# Editing a minibinder against a clostridial alkaline-shock protein

The target was an alkaline-shock protein from Clostridia, possibly a single domain of it: MRIQTELGEIGISNEVIRAIAGDAASACFGVRGMTGTSLGDGLSRLLHRGVMTTGVSVRTEDDELVIALHVATGDGVNIPAVSRSIISEVRYRVQEATGLRVKRIDVYVDHVRG

The starting design was an 82-residue minibinder: MNEDKEARIKVKVEANDGKWANLEIYFELRNGKWYSLIKIYPKRKFSEEEIEKVKEKAKKIAKEYAKKFNIEVDEIDIEVFQ

In silico complex, binder last:
């Protein structure tokens, strides 16, 4: 990913941004892990905790970041509250680490019952 | 949605414990209000009369999940796929 500034060009890999976002999201209270897709094998994805780029996508719109996060939460979790916490933490961590502005964060919570 | 930046929250629940249908229940926050979409995939063909009972059963299940997640749903839409 390359961003033009008045002083020059800044290049930051999408993989680095995804790793920062994934780490921030997975560290939030109530998050059990990051999930890859909304496929029917949610248990297998939960067993692969710690894959920080799984479940994170990043793109740009007008030189600002748009981040999508796929997360799994625990039972009995206040989803609106956890989701807002994830959004706040990811925005903060990514903007502080990269200097890039985050335009939007989409949080997708997958929950499977038996 | 009163922050300075856009955020979207979507929840997907798969409910497969019924013998009559598989359910995909979505909750989505839009402009400060929660919307739900319930997709019903019957395990057998239901008559038109039976479909209304199936929809009410699915709605009850979705409301139980909403309460569990602390989501107050403003609007529910239901689609049946048979």
């Amino acid at each position: 990913m390359r961003i033009q500034t008045e002083l020059g060009e800044i290049g930051i890999s999408n993989e680095v941004i995804r790793a920062i976002a994934g780490d921030a999201a997975s560290a939030c209270f109530g998050v059990r892990g990051m999930t890859g897709t909304s496929l029917g094998d949610g248990l297998s994805r939960l067993l692969h905790r710690g894959v920080m780029t799984t479940g994170v996508s990043v793109r740009t719109e007008d030189d600002e970041l748009v981040i999508a996060l796929h997360v799994a939460t625990g039972d009995g979790v206040n989803i609106p509250a956890v989701s807002r916490s994830i959004i706040s933490e990811v925005r903060y961590r990514v903007q502080e680490a990269t200097g890039l502005r985050v335009k939007r964060i989409d949080v997708y919570v997958d929950h499977v019952r038996g | 949605m009163n922050e300075d930046k856009e955020a979207r929250i979507k929840v997907k629940v798969e409910a497969n414990d019924g013998k009559w249908a598989n359910l995909e229940i979505y909750f989505e926050l839009r402009n400060g209000k929660w919307y739900s979409l319930i997709k019903i995939y019957p395990k057998r063909k239901f008559s038109e009369e039976e479909i209304e009972k199936v929809k009410e059963k699915a709605k009850k299940i979705a409301k139980e999940y909403a309460k569990k997640f602390n989501i107050e749903v403003d609007e529910i839409d239901i689609e049946v796929f048979q």

All structures and binding effects here were model predictions, and experiments might show something different.

The binder's first strand lay alongside a target strand, paired through backbone hydrogen bonds from target Ile105 to Arg113. Binder Ala7 and Ile9 rested on the target helix around Ile87, while binder Val11, Trp34, Phe69 and Ile71 gathered around target Ile79 and Pro80. Each step edited the baseline, meaning the best binder so far.

Step 1. K5D, V11I and E14S changed a loop lysine that grazed target Lys103, a strand valine against target Ile79 and Val109, and a strand glutamate against target Val112. Predicted affinity stood far below the baseline's. The variant could not be placed reliably, so contacts offered no explanation.

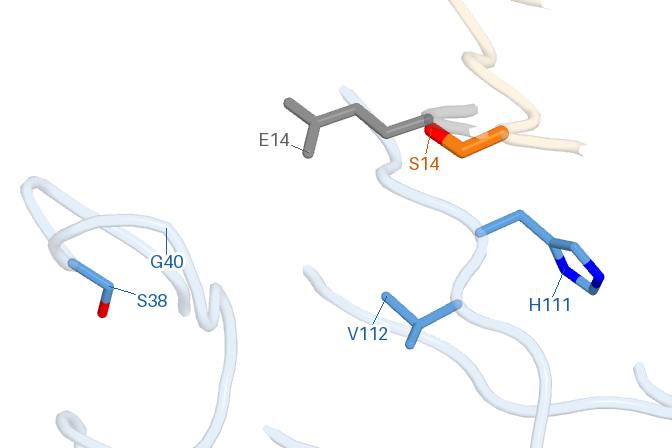
E14S near target His111 and Val112, with the old side chain gray, the new one orange and target residues blue. Only one of the repeated predictions is pictured each time, with dashes for its possible hydrogen bonds; the text counts only contacts that most of the models share.

Step 2. Y65F removed the hydroxyl from a helix tyrosine that leaned on target Arg113. The variant's modelled grip was much looser, and its position uncertain. The hydroxyl probably mattered, although the starting contacts showed no hydrogen bond from it to the target.

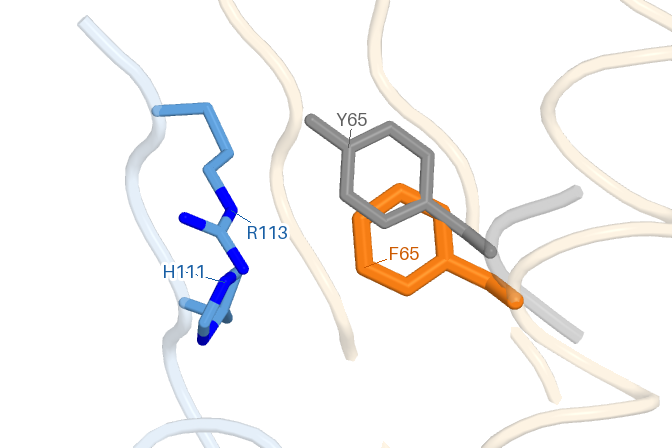
Y65F, overlaid on the baseline's pose, near target His111 and Arg113.

Step 3. R8Y, K10I and N16E replaced a strand arginine against target Arg104 and Asp106, a strand lysine against target Tyr108, and a loop asparagine brushing target Arg113. With these edits, predicted binding declined sharply. No dependable arrangement emerged to show why.

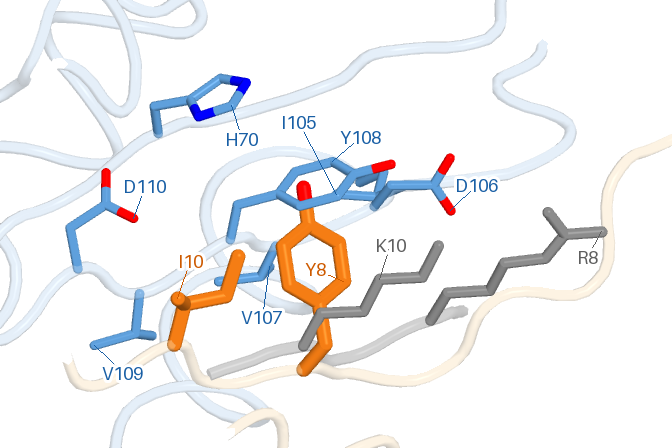
R8Y and K10I, overlaid on the baseline's pose, near target Asp106 and Tyr108.

Step 4. K10V, V11K and N70M altered residues touching, respectively, the target's Tyr108, its Ile79 and Val109, and its Asn78. Modelling suggested that the binder lost much of its affinity. Its placement was unresolved, but putting a charged lysine against two hydrophobic side chains was plausibly costly.

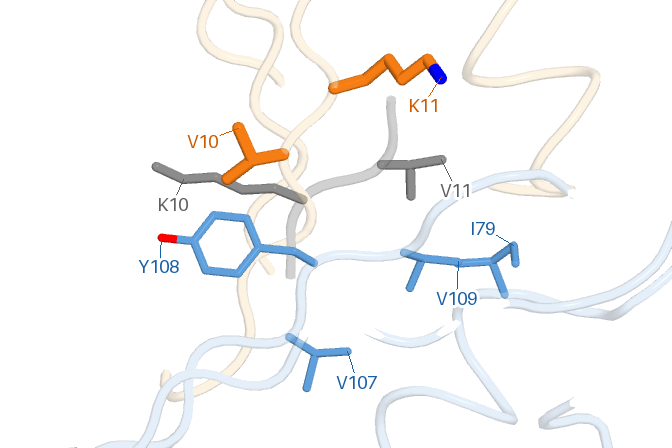
K10V and V11K near target Ile79, Tyr108 and Val109.

Step 5. W34Q exchanged the third-strand tryptophan resting on target Pro80 for glutamine. It left the predicted hold far looser, with no trustworthy pose. Aromatic rings stack well on proline, and a smaller, polar amide probably could not replace that surface.

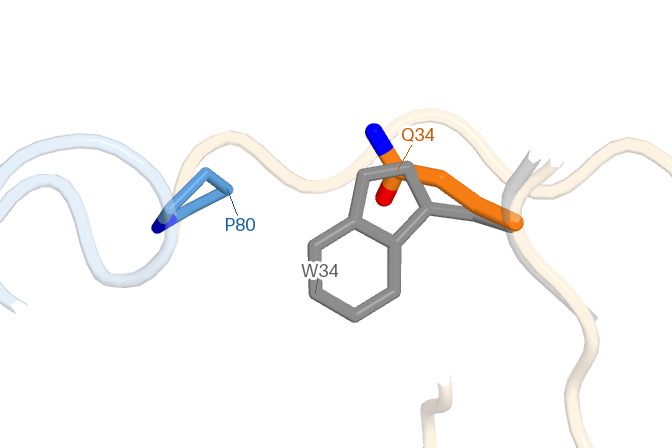
W34Q beside target Pro80.

Step 6. A7I, R8K and E14Y changed the alanine on target Ile87, the arginine on target Arg104 and Asp106, and the glutamate on target Val112. The predicted outcome was a loss of affinity. The new contacts were too uncertain to interpret, and the starting design remained the baseline.

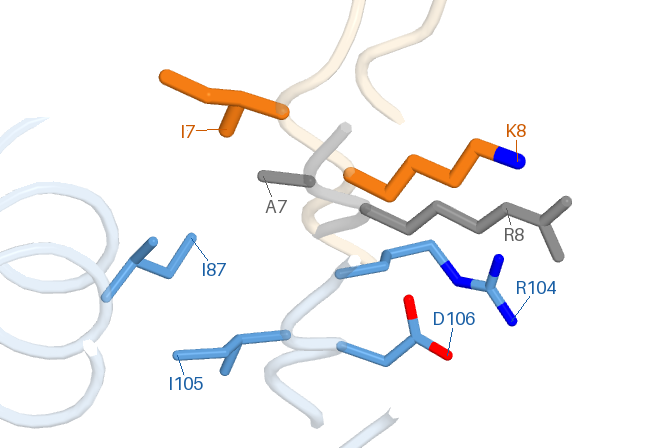
R8K and A7I near target Ile87, Arg104 and Asp106.

Step 7. A7D, K10Q and N70G replaced residues lying against target Ile87, Tyr108 and Asn78, respectively. Predicted affinity stood above the baseline's, and all three edits were carried forward. Binder Asp7 still touched target Ile87, and added a salt bridge to target Arg91 and a hydrogen bond to the backbone of target Ile105, to which binder Glu6 lost its bond. The glutamine kept the lysine's contacts, while the glycine only skimmed the target. The new charge pair seemed the likeliest contributor, though it was not tested alone.

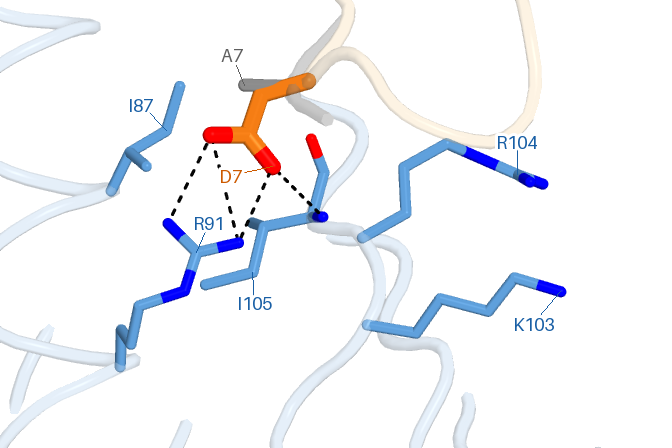
A7D near target Ile87, Arg91 and Ile105.

Step 8. D4G, Y65G and G70H changed a loop aspartate with no lasting contact, the tyrosine now just brushing target Arg113, and the glycine near target Asn78 and Pro80. The modelled grip was looser than before. Binder His70 met target Asn78 and binder Glu3 paired with target Arg101, but position 65 lost touch with the target. Glycine there may also have destabilized the binder's helix.

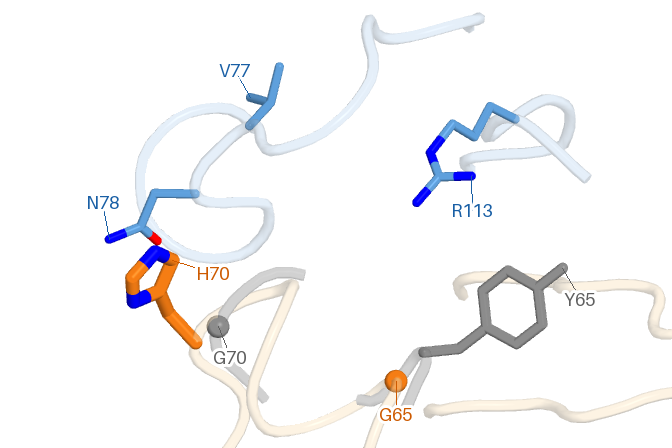
G70H and Y65G near target Val77, Asn78 and Arg113.

Step 9. R8A, I9V and V13I edited strand residues touching, respectively, the target's Arg104 and Asp106, its Ser83 and Ile87, and its His111. Predicted binding held about steady, and the baseline was kept. The alanine retained only backbone bonds, the valine lost target Ile87, and the isoleucine still met target His111. Relief of repulsion from target Arg104 may have offset the lost packing.

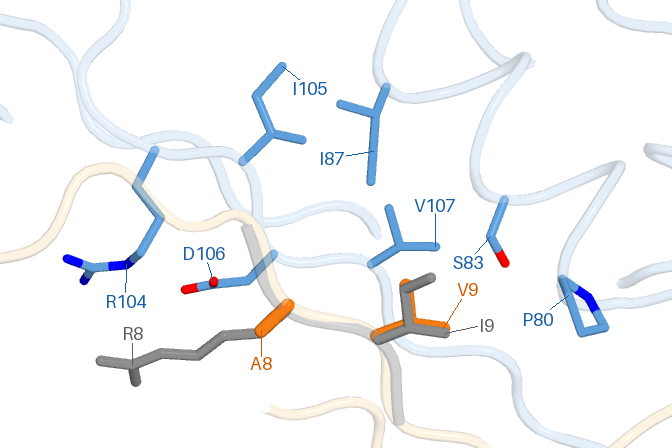
R8A and I9V near target Ser83, Ile87, Arg104 and Asp106.

Step 10. R8D, Q10F and F69N replaced the arginine beside target Arg104 and Asp106, the glutamine on target Tyr108, and the helix phenylalanine on target Ile79 and His111. Modelling suggested that the binder lost affinity. Binder Asn69 gained hydrogen bonds to the backbone of target Gly76 and Val77, and binder Phe10 covered target Asp106 and Tyr108. However, binder Asp8 sat near the like charge of target Asp106 and lost the backbone bond to target Ile105, perhaps outweighing those gains.

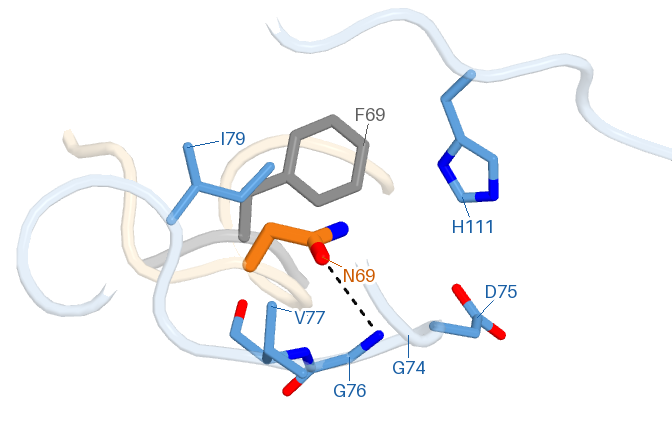
F69N near target Gly76, Val77, Ile79 and His111.

Step 11. D7P, K68A and F69M changed the aspartate paired with target Arg91, a helix lysine grazing target Asp75 and Val77, and the phenylalanine on target Ile79 and His111. They left the predicted hold far looser, without a reliable placement. Proline can neither form a salt bridge nor donate a backbone hydrogen bond, which may have contributed.

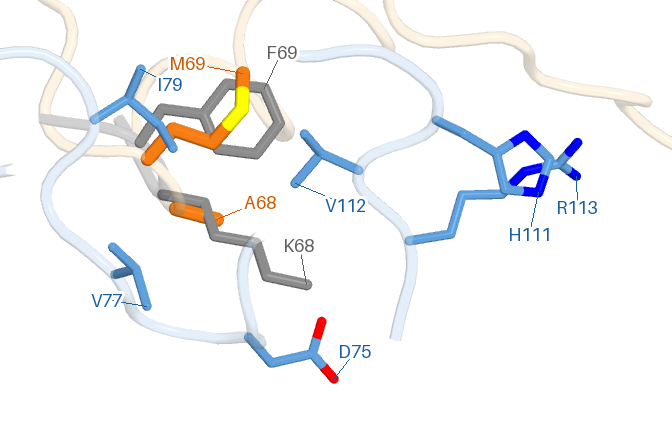
F69M and K68A near target Asp75, Val77, Ile79 and His111.

Step 12. D4F, R8P and G70I replaced an aspartate without a steady partner, the arginine whose backbone paired with target Ile105 and Val107, and the glycine near target Asn78. The predicted outcome was a large loss of affinity. No convincing complex formed in the model, possibly because proline disrupted the strand pairing that alanine had preserved.

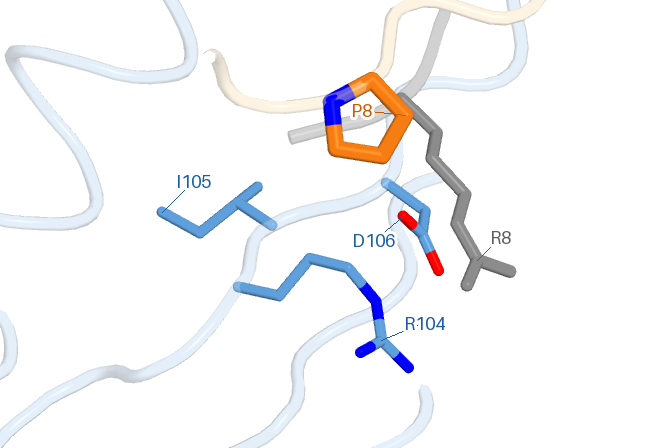
R8P near target Arg104, Ile105 and Asp106.

Step 13. K5D reversed the charge of a loop residue that by now had no lasting target contact. Predicted affinity stood above the baseline's, and the edit was kept. Binder Asp5 settled against target Lys103, probably because attraction replaced repulsion. The loss in step 1 therefore likely reflected the accompanying edits or the earlier background.

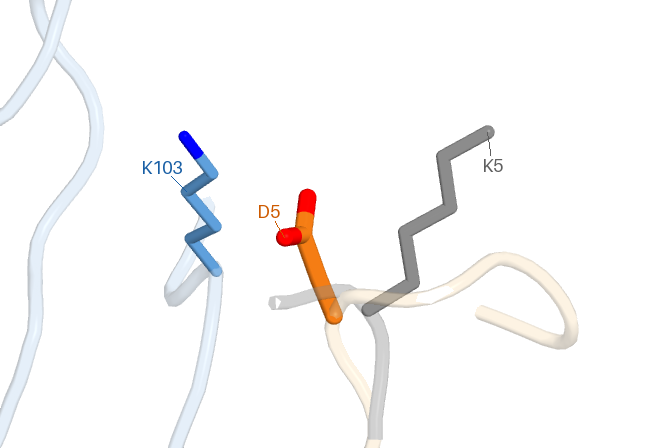
K5D beside target Lys103.

Step 14. Q10W, E14Y and K68V changed the glutamine on target Tyr108, the glutamate whose backbone paired with target His111 and Arg113, and the lysine brushing target Val77. The modelled grip was much looser. Those contacts all survived, and binder Tyr14 added packing against target Val112, so the contacts did not explain the loss.

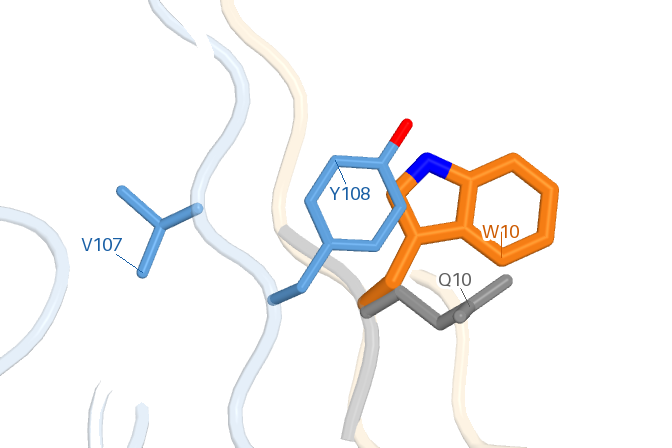
Q10W near target Val107 and Tyr108.

Step 15. V11I, G18L and F69H replaced the valine on target Ile79 and Val109, a loop glycine with no steady partner, and the phenylalanine on target Ile79 and His111. Predicted binding improved, and all three joined the baseline. The isoleucine kept the valine's partners, and the leucine grazed target Arg113. Binder His69 stayed on target Ile79 and hydrogen-bonded to the backbone of target Gly76, suggesting that a polar ring suited this loop. Elsewhere, binder Asp5 formed a salt bridge with target Lys103, and binder Glu14 and Asp17 met target Val112 and Gly114, respectively.

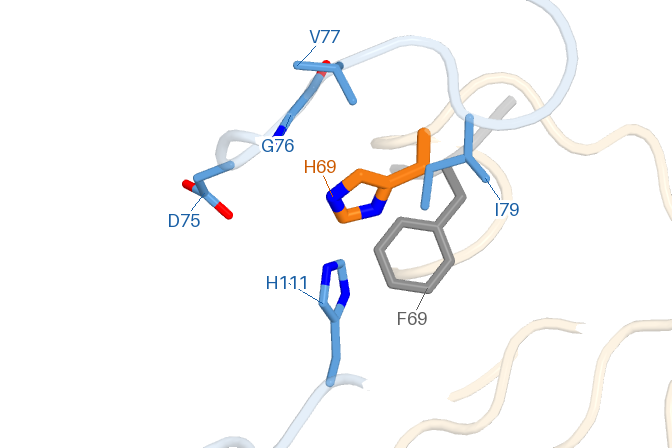
F69H near target Gly76, Ile79 and His111.

Step 16. D5V, D7L and G70L put hydrophobic residues in place of the aspartates paired with target Lys103 and Arg91 and the glycine near target Asn78. Modelling suggested a steep loss of affinity. Binder Leu7 lay against target Arg84 and Ile87, and binder Leu70 against target Asn78. That packing apparently could not compensate for losing both salt bridges, along with contacts made by binder Asp4, Ile9 and Tyr65.

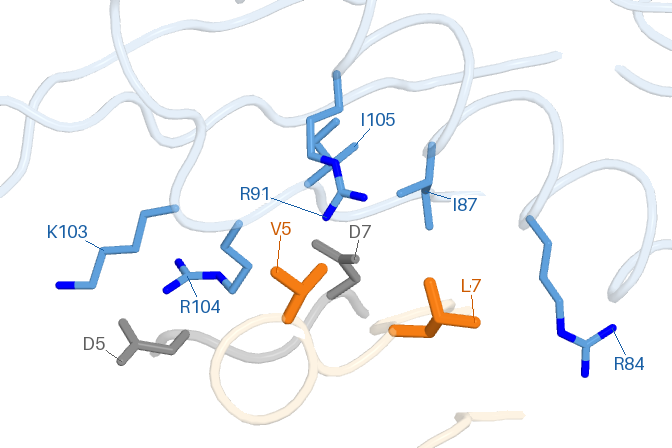
D7L and D5V near target Arg84, Ile87, Arg91 and Lys103.

Step 17. I11V, H69F and G70N restored starting residues in place of the isoleucine on target Ile79 and Val109, the histidine bonded to target Gly76, and the glycine near target Asn78. They left the predicted hold looser. The valine kept the same partners and the asparagine regained target Asn78, but the bond to target Gly76 vanished, and binder Tyr65 lost its contacts with target Ile79 and His111. Those losses probably contributed.

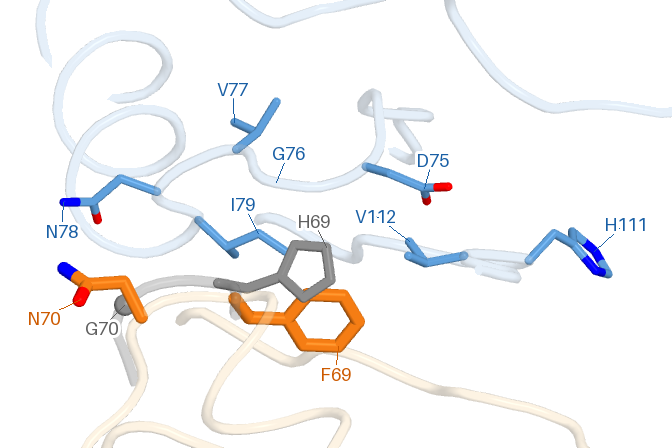
H69F and G70N near target Gly76, Asn78, Ile79 and His111.

Step 18. H69F alone replaced the histidine that touched and hydrogen-bonded to target Gly76 and Ile79. The predicted outcome was a large loss of affinity. The phenylalanine still lay against target Ile79 but made neither hydrogen bond, and binder Tyr65 shifted from target Ile79 and His111 to Arg113. This isolated the histidine's value in this background, which likely came from combining ring packing with hydrogen bonding.

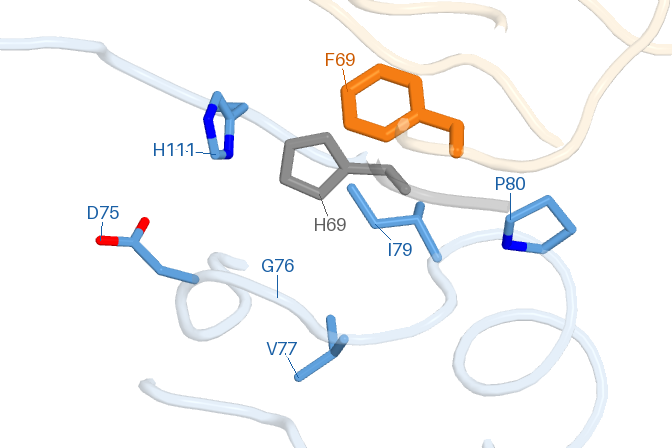
H69F near target Gly76, Ile79 and His111.

The best design came from step 15 and was predicted to bind far better than the start. It carried K5D, A7D, K10Q, V11I, G18L, F69H and N70G: MNEDDEDRIQIKVEANDLKWANLEIYFELRNGKWYSLIKIYPKRKFSEEEIEKVKEKAKKIAKEYAKKHGIEVDEIDIEVFQ

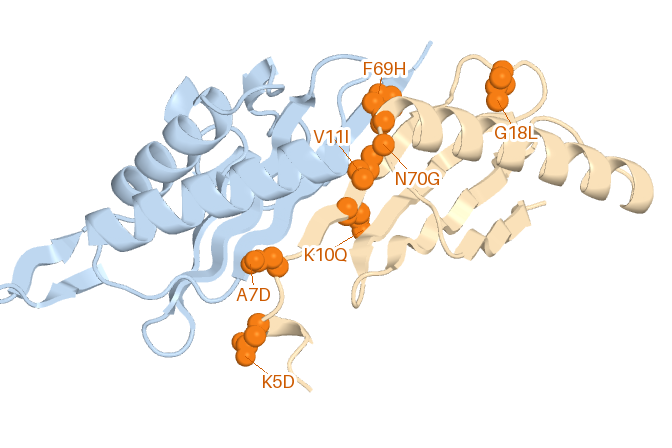
The final complex, with the target pale blue, the binder pale orange and side chains that differ from the start as orange spheres.

The predictions favored a binder strand paired with the target through positions 8, 10, 12 and 14, with hydrophobic side chains at 9 and 11 facing target Ile87, Ile79 and Val109. In the preceding loop, they favored aspartates at 5 and 7, opposite target Lys103 and Arg91. Around target Gly76 to Pro80, they favored tryptophan at binder position 34, tyrosine at 65 and histidine at 69. Single edits supported the choices at 5, 34, 65 and 69, while the others rested on contacts and grouped edits.

On that weaker, grouped evidence, the predictions disfavored proline in or beside the binder's pairing strand, an acid at 8, a charge at 11, replacing Glu14, hydrophobic substitutes for the aspartates at 5 and 7, and residues larger than glycine at 70.